Side-chain swaps in a minibinder for a response regulator receiver protein

The target is a response regulator receiver protein from Candidatus Accumulibacter: MSILIVDDSAVVRAMLREMLARIEGAEVVGEFETPAAAIARIRSNPPDIVLLDIQLVNGSGLEVLRAVSAEQPSVKVLVFTNFAEDVYRKRCLEAGAYAFYDKKSDLHALRQTLSGLAIRAPDSPDGRHAYGPGA

The starting design is a helical minibinder of 91 residues: MREKFKSIAEKLLKKHGIDVDELKDDFDTFLDEYREMGVKNMKRIMEKLKEEENLRDKVKAAATLLLVAAFDADEEDLKELSSVAESFVNL

Structure prediction before any mutation:
């Protein structure tokens, strides 16, 4: 499961790298801070997942979401942002975001979604056994 | 020890001309991560910051984590973080 991070905060990118290092089958394949750089990378080698902050210094992450939805619809865009007002949530979901997470409250939910997507990937190690009746 | 973490963060921000208000959103996000996942997870994130190539971004991130620790960590957690916190002194 290849993951590309689009966020202009070094502490958030480090946090996401640590989170993903704990998820078997997850691999960070790139990190970007601007819409233009992220779009160029996605066009050349689309990842399975994009973790996207729509609040970027050099533009709106919504630009990335729209480009991916139009050009690479198999890519799952998970929005993770402080811009979590209902109007932004609705716009992102209508534009094709797979899910929307508020940085202030949804960190646990993001972790659970990423873990679940990795388990559903082919050949997840012990996904079935590890999550038997005692989990 | 709490004052030491705060002092390192304040010196880094002053040295690099960074306004503490630039850290506000990331402070809130990381405070939640620390409270959910605990000190060992925080220490690993601080170690991963060494991989950051942009010096100004690294300083902002280091100061954010130091201030979260100074704000919310108990003495046991501050001791656990002491070595990695010292590694940021000369940024």
């Amino acid at each position: 499961m290849s993951i590309l991070i689009v966020d202009d905060s070094a502490v958030v990118r480090a946090m996401l790298r640590e989170m993903l290092a704990r998820i078997e089958g997850a691999e960070v394949v790139g990190e970007f801070e601007t819409p233009a750089a992220a779009i160029a990378r996605i066009r050349s080698n689309p990842p399975d997942i994009v973790l996207l902050d729509i609040q970027l210094v050099n533009g709106s992450g919504l630009e990335v979401l729209r480009a991916v939805s139009a050009e690479q619809p198999s890519v799952k865009v998970l929005v993770f942002t402080n811009f979590a007002e209902d109007v932004y949530r609705k716009r992102c979901l209508e534009a094709g975001a797979y899910a929307f997470y508020d940085k202030k409250s949804d960190l646990h939910a993001l972790r659970q979604t990423l873990s679940g997507l990795a388990i559903r990937a082919p050949d997840s190690p012990d996904g079935r056994h590890a999550y038997g009746p005692g989990a | 020890m709490r004052e030491k973490f705060k002092s390192i963060a304040e010196k880094l921000l002053k040295k690099h001309g960074i306004d503490v208000d630039e850290l506000k959103d990331d402070f809130d996000t990381f405070l939640d991560e620390y409270r959910e996942m605990g000190v060992k997870n925080m220490k690993r994130i601080m170690e991963k910051l060494k991989e950051e190539e942009n010096l100004r971004d690294k300083v902002k991130a280091a100061a954010t984590l130091l201030l979260v620790a100074a704000f919310d960590a108990d003495e046991e957690d501050l001791k656990e973080l002491s070595s990695v916190a010292e590694s940021f002194v000369n940024l």

The site centres on a target helix where Ala10, Val11, Ala14 and Met15 form a nonpolar patch, bordered by Ser9, Arg13, Arg17 and Glu18. The target's Asn82, His108 and Arg111 extend this surface, which the binder meets with its second, third and fourth helices. All structures and binding effects described here are computed, and none is measured. Each mutant is made from, and compared with, the best design so far, called the working design.

Of the starting design and a mutant with Asn41 to Arg, Ile45 to Trp and Ala61 to Ile, the better predicted binder is the starting design, by far. Ile45 originally rests on target Ala14, Met15 and Glu18, and Ala61 on target Ala10 and Val11, while Asn41 only grazes the site. The mutant cannot be placed reliably, but its larger side chains plausibly crowd the patch.

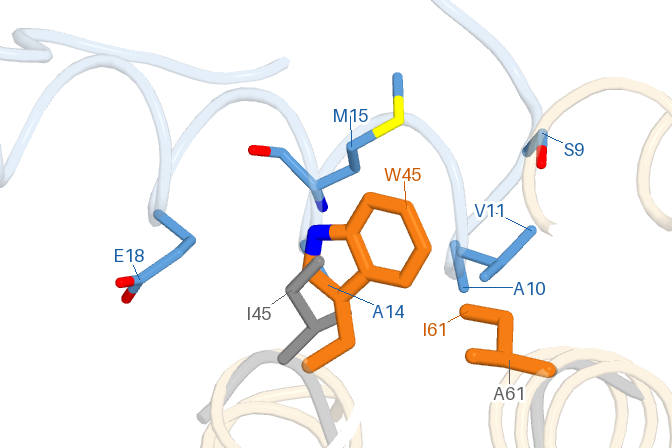
Ile45 to Trp and Ala61 to Ile are overlaid on the earlier pose near target Ala10, Val11, Ala14 and Met15, with old side chains gray, new ones orange and target residues blue. Throughout, dashed lines are the polar contacts of just the one model drawn; some don't hold up in repeat predictions, and the text doesn't count them.

With Leu49 to Val, the binder likely ranks below the working design. Leu49, on the third helix, lies against target Ala14. The shorter valine may give up packing that matters among its present neighbours, though no dependable pose confirms this.

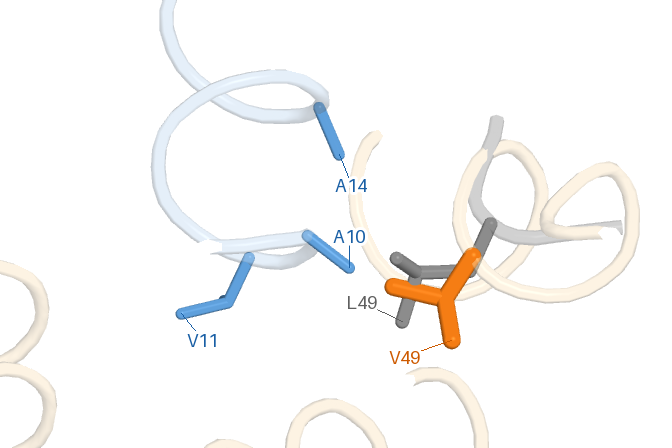
Leu49 to Val is shown beside target Ala10, Val11 and Ala14.

Ile45 to Leu, Lys48 to Tyr and Glu52 to Met: a far worse predicted binder. Two salt bridges are forfeited, from Lys48 to target Glu18 and from the loop residue Glu52 to target Arg13, and leucine changes the shape presented to the patch. Any of these could matter, and the new contacts are uncertain.

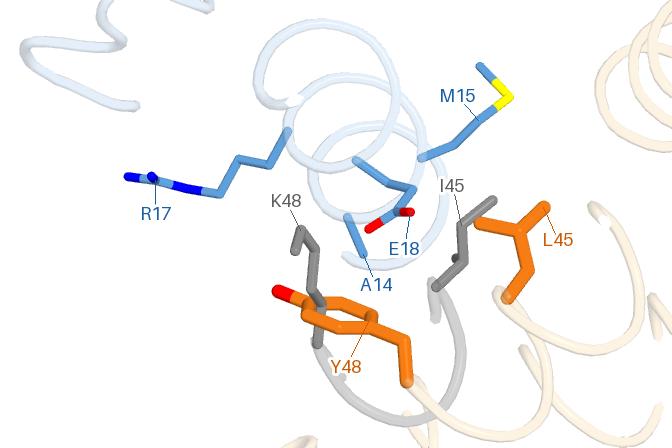
Lys48 to Tyr and Ile45 to Leu appear with target Ala14, Met15, Arg17 and Glu18.

Under Asp26 to Glu, modelled binding is far worse. Asp26, on the second helix, hydrogen bonds to target Ser9 and touches target Val11. Glutamate keeps the charge and adds one methylene, yet yields no convincing pose, which suggests that reach matters here.

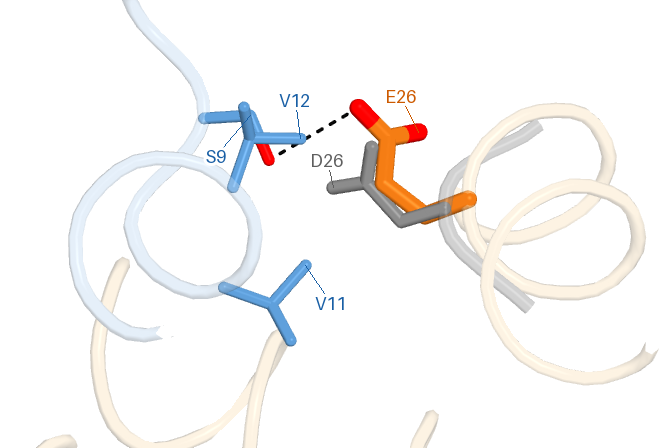
Asp26 to Glu is shown near target Ser9, Val11 and Val12.

If the swaps Phe30 to Val, Glu33 to Tyr and Lys48 to Ile are made, the binder is expected to bind far better, and this mutant becomes the working design. Val30 keeps target Val11 but leaves Met15. Tyr33 lies on target Met15 and Leu107, giving up the glutamate's salt bridge to target Arg111. Ile48 covers target Ala14 and Glu18, where lysine paired with Glu18 and made a backbone hydrogen bond with Arg17. Better nonpolar packing seems to outweigh the lost polar bonds, although no single swap can be credited.

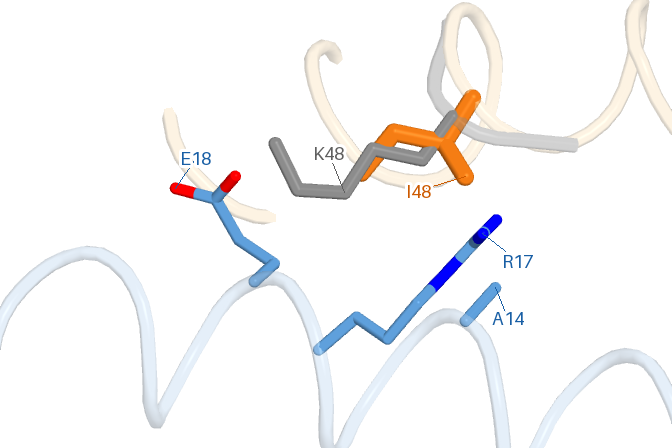
Lys48 to Ile appears with target Ala14, Arg17 and Glu18.

Between the working design and a mutant with Tyr33 to Glu, Asn41 to Trp and Arg44 to Thr, prediction favors the working design. Glutamate at 33 still touches target Met15 and Leu107, but offers them a charge in place of a ring. Target Glu18 loses a hydrogen bond from Asn41 and a salt bridge from Arg44, and binder Glu36 lets go of target His108 and Arg111. The packing of Trp41 on target Met15 and Glu18 apparently cannot compensate.

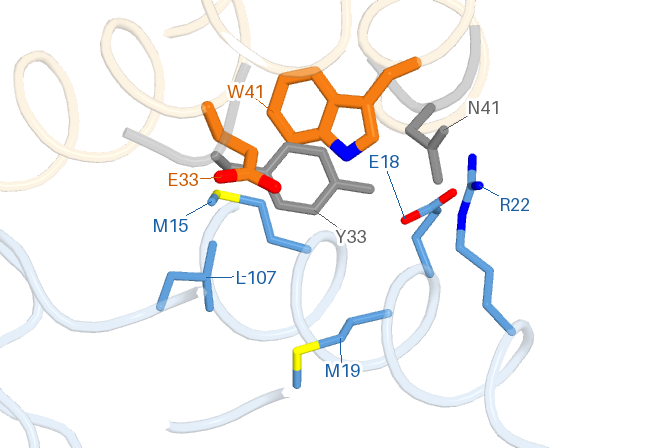
Tyr33 to Glu and Asn41 to Trp are shown among target Met15, Glu18, Arg22 and Leu107.

With Thr29 to Arg, Glu36 to Lys and Arg44 to Lys, the binder likely ranks far below the working design. Thr29 nestles against target Met15, Phe80 and Lys103, Glu36 pairs with target Arg111, and Arg44 with target Glu18. The mutant's pose is unresolved, but new positive charges near Lys103 and Arg111 would plausibly be repelled.

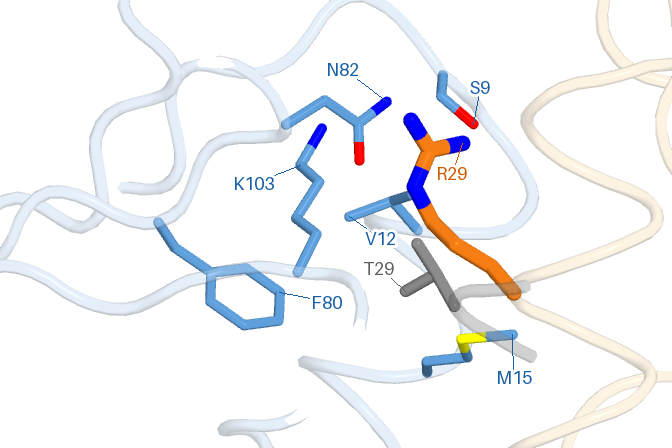
Thr29 to Arg appears near target Met15, Phe80, Asn82 and Lys103.

Leu49 to Val, now in the company of Ile48: a better predicted binder, and the swap is kept. Leu49 has no stable target contact in this background. Valine brushes target Ala14, and Ile48 gains contact with target Arg17. With Ile48 covering Ala14, a smaller neighbour may let the helix settle, which would explain why the same swap was harmful earlier.

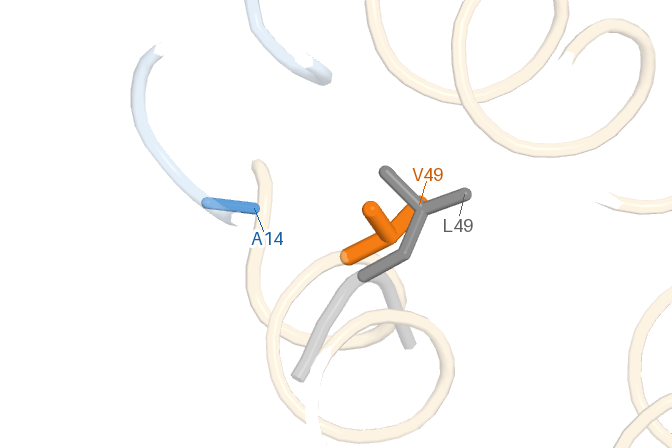
Leu49 to Val is shown with target Ala14.

Under Asp25 to Glu, Val30 to Phe and Glu52 to Ser, computed binding is far worse. Position 25 stays on target Asn82 and Phe30 regains target Met15, but Ser52 abandons both target Ala10 and the salt bridge to target Arg13. Binder Asn41 also loses its hydrogen bond to target Glu18. Release of the loop is a plausible cause, though bulk at 30 may contribute.

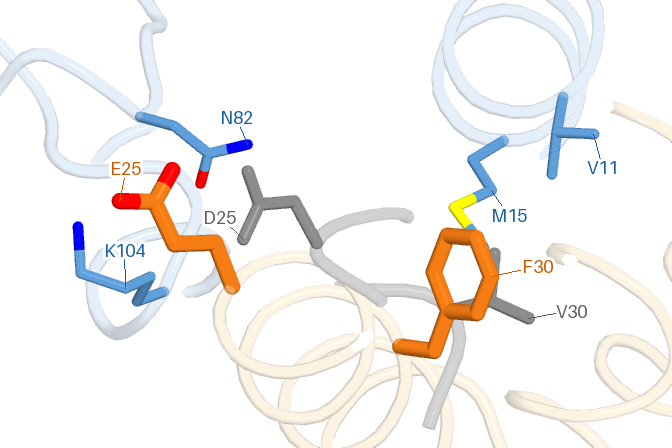
Val30 to Phe and Asp25 to Glu appear with target Val11, Met15, Asn82 and Lys104.

If Glu36 to Leu, Asn41 to Leu and Ile48 to Trp are introduced, the binder is predicted to bind far worse. The leucines touch target Leu107 and Arg22 but cannot replace the polar bonds to target His108, Arg111 and Glu18. Trp48 retains only target Arg17, where isoleucine also covers Ala14 and Glu18. Added nonpolar surface seems of little use unless it fits.

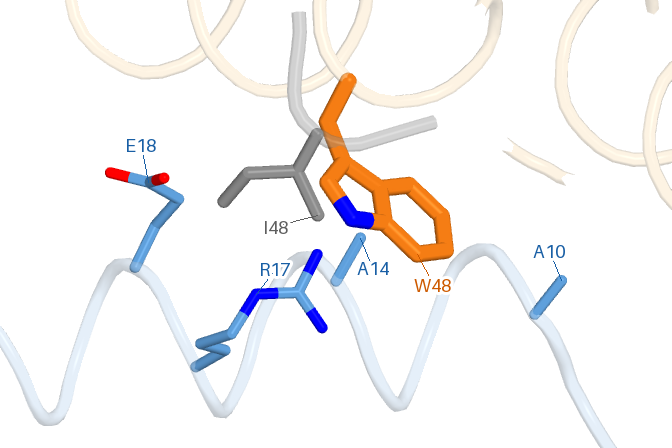
Ile48 to Trp is shown near target Ala10, Ala14, Arg17 and Glu18.

Of the working design and the Asp32 to Gly mutant, neither is clearly the better predicted binder, so aspartate stays. Asp32 only skims target Lys103, Lys104 and Leu107, and glycine makes no lasting contact, as befits a peripheral position. Elsewhere, target Arg17 trades its contact with Ile48 for a salt bridge to binder Glu51.

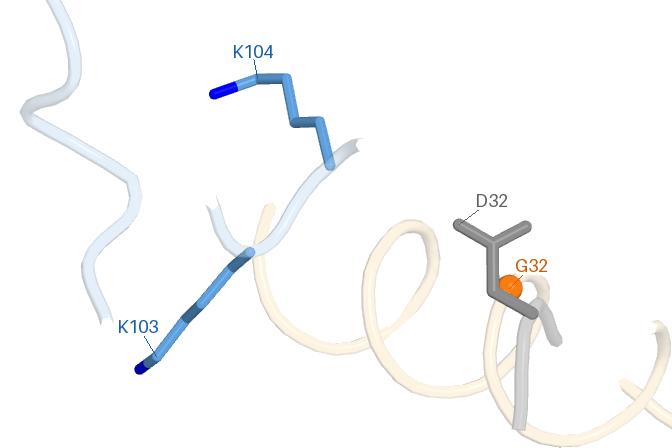
Asp32 to Gly appears beside target Lys103 and Lys104.

With Arg44 to Glu, Glu52 to Arg and Leu65 to Ile, the binder likely ranks far below the working design. Glu44 faces the like charge of target Glu18, formerly a salt-bridge partner. Arg52 finds target Glu31, but loses target Arg13 and approaches the positive Arg17. Since Ile65 still touches target Val11, the charge reversals are the likelier cause.

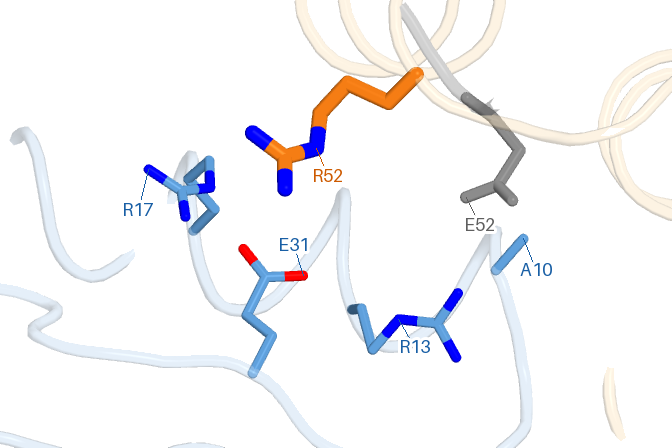
Glu52 to Arg is shown among target Ala10, Arg13, Arg17 and Glu31.

Ile48 to Pro, Val49 to Ile and Ala61 to Leu: a far worse binder in the model. Positions 48 and 49 disengage, and binder Asn41 and Arg44 lose their polar bonds to target Glu18, consistent with proline distorting the third helix. Leu61 keeps target Val11 but exchanges Ala10 for Ala14, and its bulk may hold the surfaces apart.

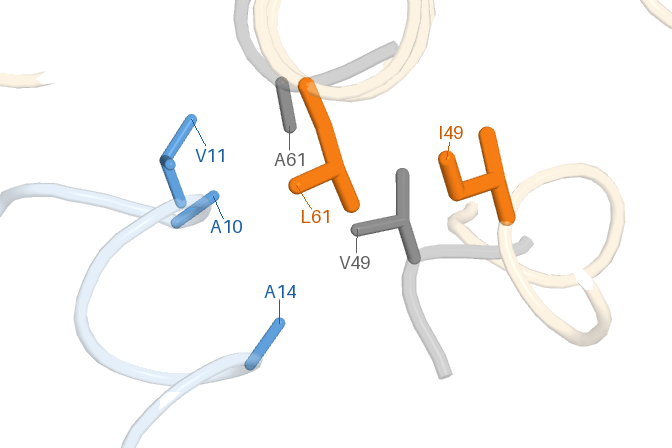
Ala61 to Leu and Val49 to Ile appear with target Ala10, Val11 and Ala14.

Under Lys6 to Ile, Asn41 to Ala and Lys50 to Ala, predicted binding is better, and all three swaps are carried forward. Positions 6 and 50 make no persistent target contact before or after. Ala41 gives up the hydrogen bond to target Glu18 and merely grazes that residue and target Arg22. The contacts do not explain the gain, though alanine's preference for helices may help.

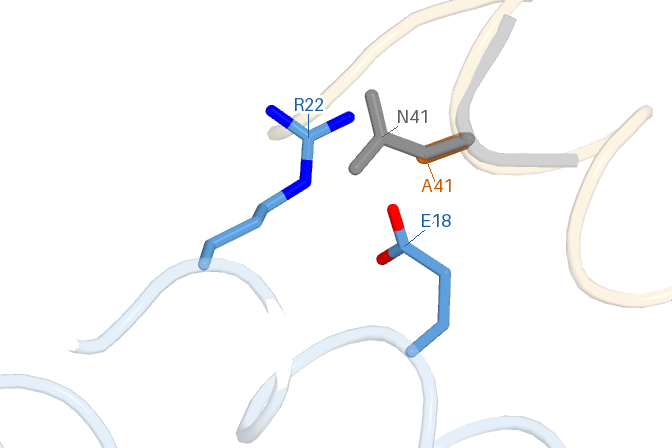
Asn41 to Ala is shown beside target Glu18 and Arg22.

If Ala61 to Tyr is made, the binder is expected to bind far worse. Alanine, on the fourth helix, fits against target Ala10 and Val11. With tyrosine the pose shifts: Tyr61 hydrogen bonds to target Ser9, Asp26 loses that bond, and both Asp26 and Val30 leave target Val11. New contacts with target Asn82, Lys103 and Lys104 apparently do not make up for this, suggesting that position 61 must be small.

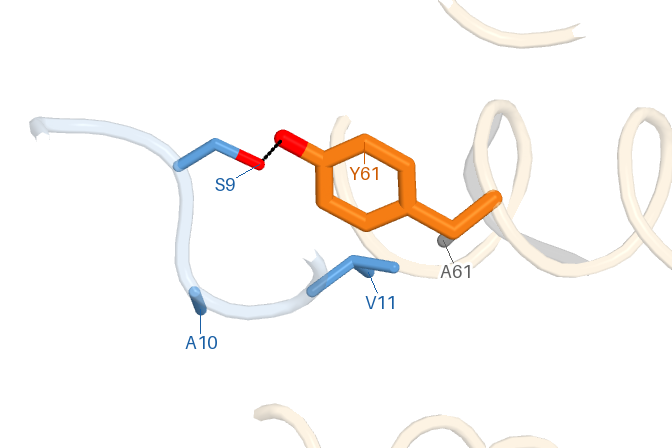
Ala61 to Tyr appears near target Ser9, Ala10 and Val11, with the old binder overlaid on the new pose.

Between the working design and the Asp32 to Asn mutant, prediction finds little to choose, and aspartate is retained. Asparagine turns a glancing contact into a hydrogen bond to the backbone of target Lys104. At the rim, such a bond may simply replace one made with water.

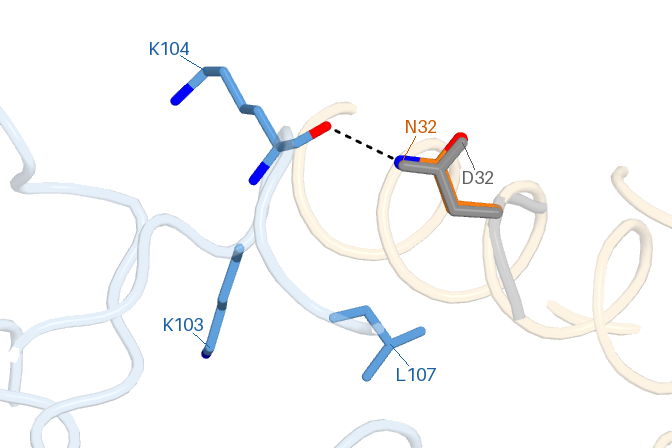
Asp32 to Asn is shown with target Lys103, Lys104 and Leu107.

With Tyr33 to Lys, Met37 to Ser and Ala61 to Tyr, the binder likely ranks far below the working design. By now Tyr33 lies against target Met15, Glu18, Met19 and Leu107, hydrogen bonding to Glu18 and the Met19 backbone, while Met37 rests on target Arg22 and Arg111. No trustworthy pose emerges. Lysine and serine seem poor substitutes, but Tyr61 is damaging alone, so their share is unknown.

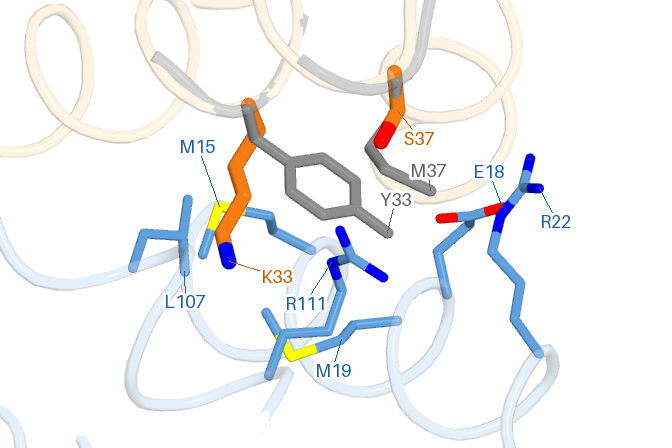
Tyr33 to Lys and Met37 to Ser are overlaid on the earlier pose near target Met15, Glu18, Met19, Arg22, Leu107 and Arg111.

Asp25 to Phe, Ala41 to Gly and Ile48 to Val: a far worse predicted binder. Phe25 remains on target Asn82, but Val48 reaches only target Ala14, losing Arg17 and Glu18. Gly41 falls out of contact and may loosen its helix. Binder Tyr33 also loses its hydrogen bonds and its hold on target Met19, so the disturbance appears to spread.

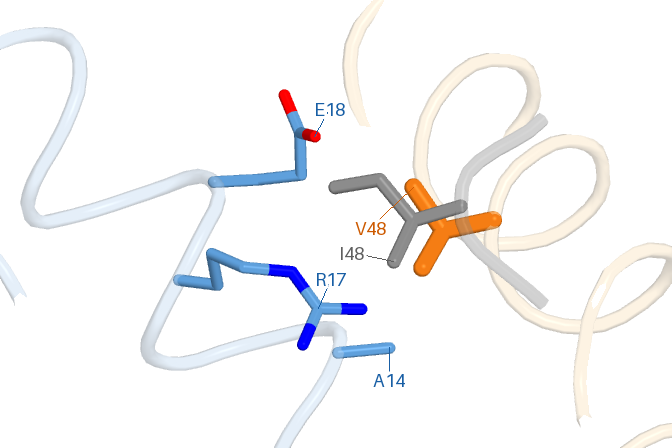
Ile48 to Val is shown with target Ala14, Arg17 and Glu18.

The best design carries Ile6, Val30, Tyr33, Ala41, Ile48, Val49 and Ala50, has a confidently modelled interface, and is predicted to bind far better than the start: MREKFISIAEKLLKKHGIDVDELKDDFDTVLDYYREMGVKAMKRIMEIVAEEENLRDKVKAAATLLLVAAFDADEEDLKELSSVAESFVNL

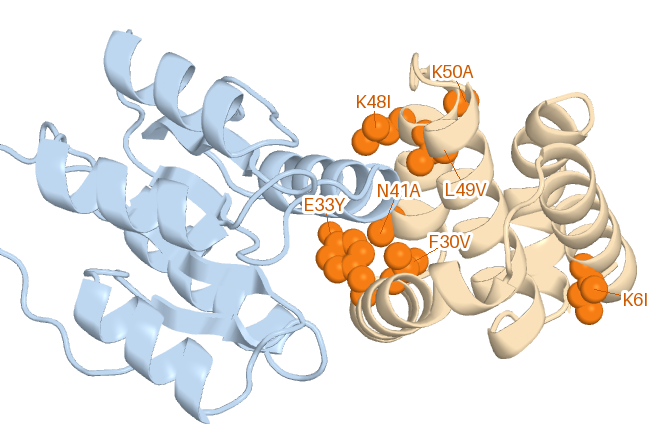
The whole complex shows the target in pale blue and the binder in pale orange, with side chains that differ from the start as orange spheres.

For this target, the predictions favor close, modestly sized nonpolar cover over Ala10, Val11, Ala14 and Met15. The binder supplies it with Val30, isoleucines at 45 and 48, a small Ala61 and Leu65, while Tyr33 adds a ring with a hydrogen-bonding tip. Valine at 49 is favored only once Val30, Tyr33 and Ile48 are present. Around this core, the favored designs keep a short Asp26 for target Ser9, Glu36 for target His108 and Arg111, Glu52 for target Arg13, and Arg44 beside target Glu18, whereas position 32 is tolerant.

The predictions disfavor lengthening Asp26 or putting a bulky residue at 61. Less certainly, because those swaps come in groups, they also disfavor reversing the charges at the rim, placing aromatic bulk at 30, 45 or 48, and putting proline or glycine in the third helix.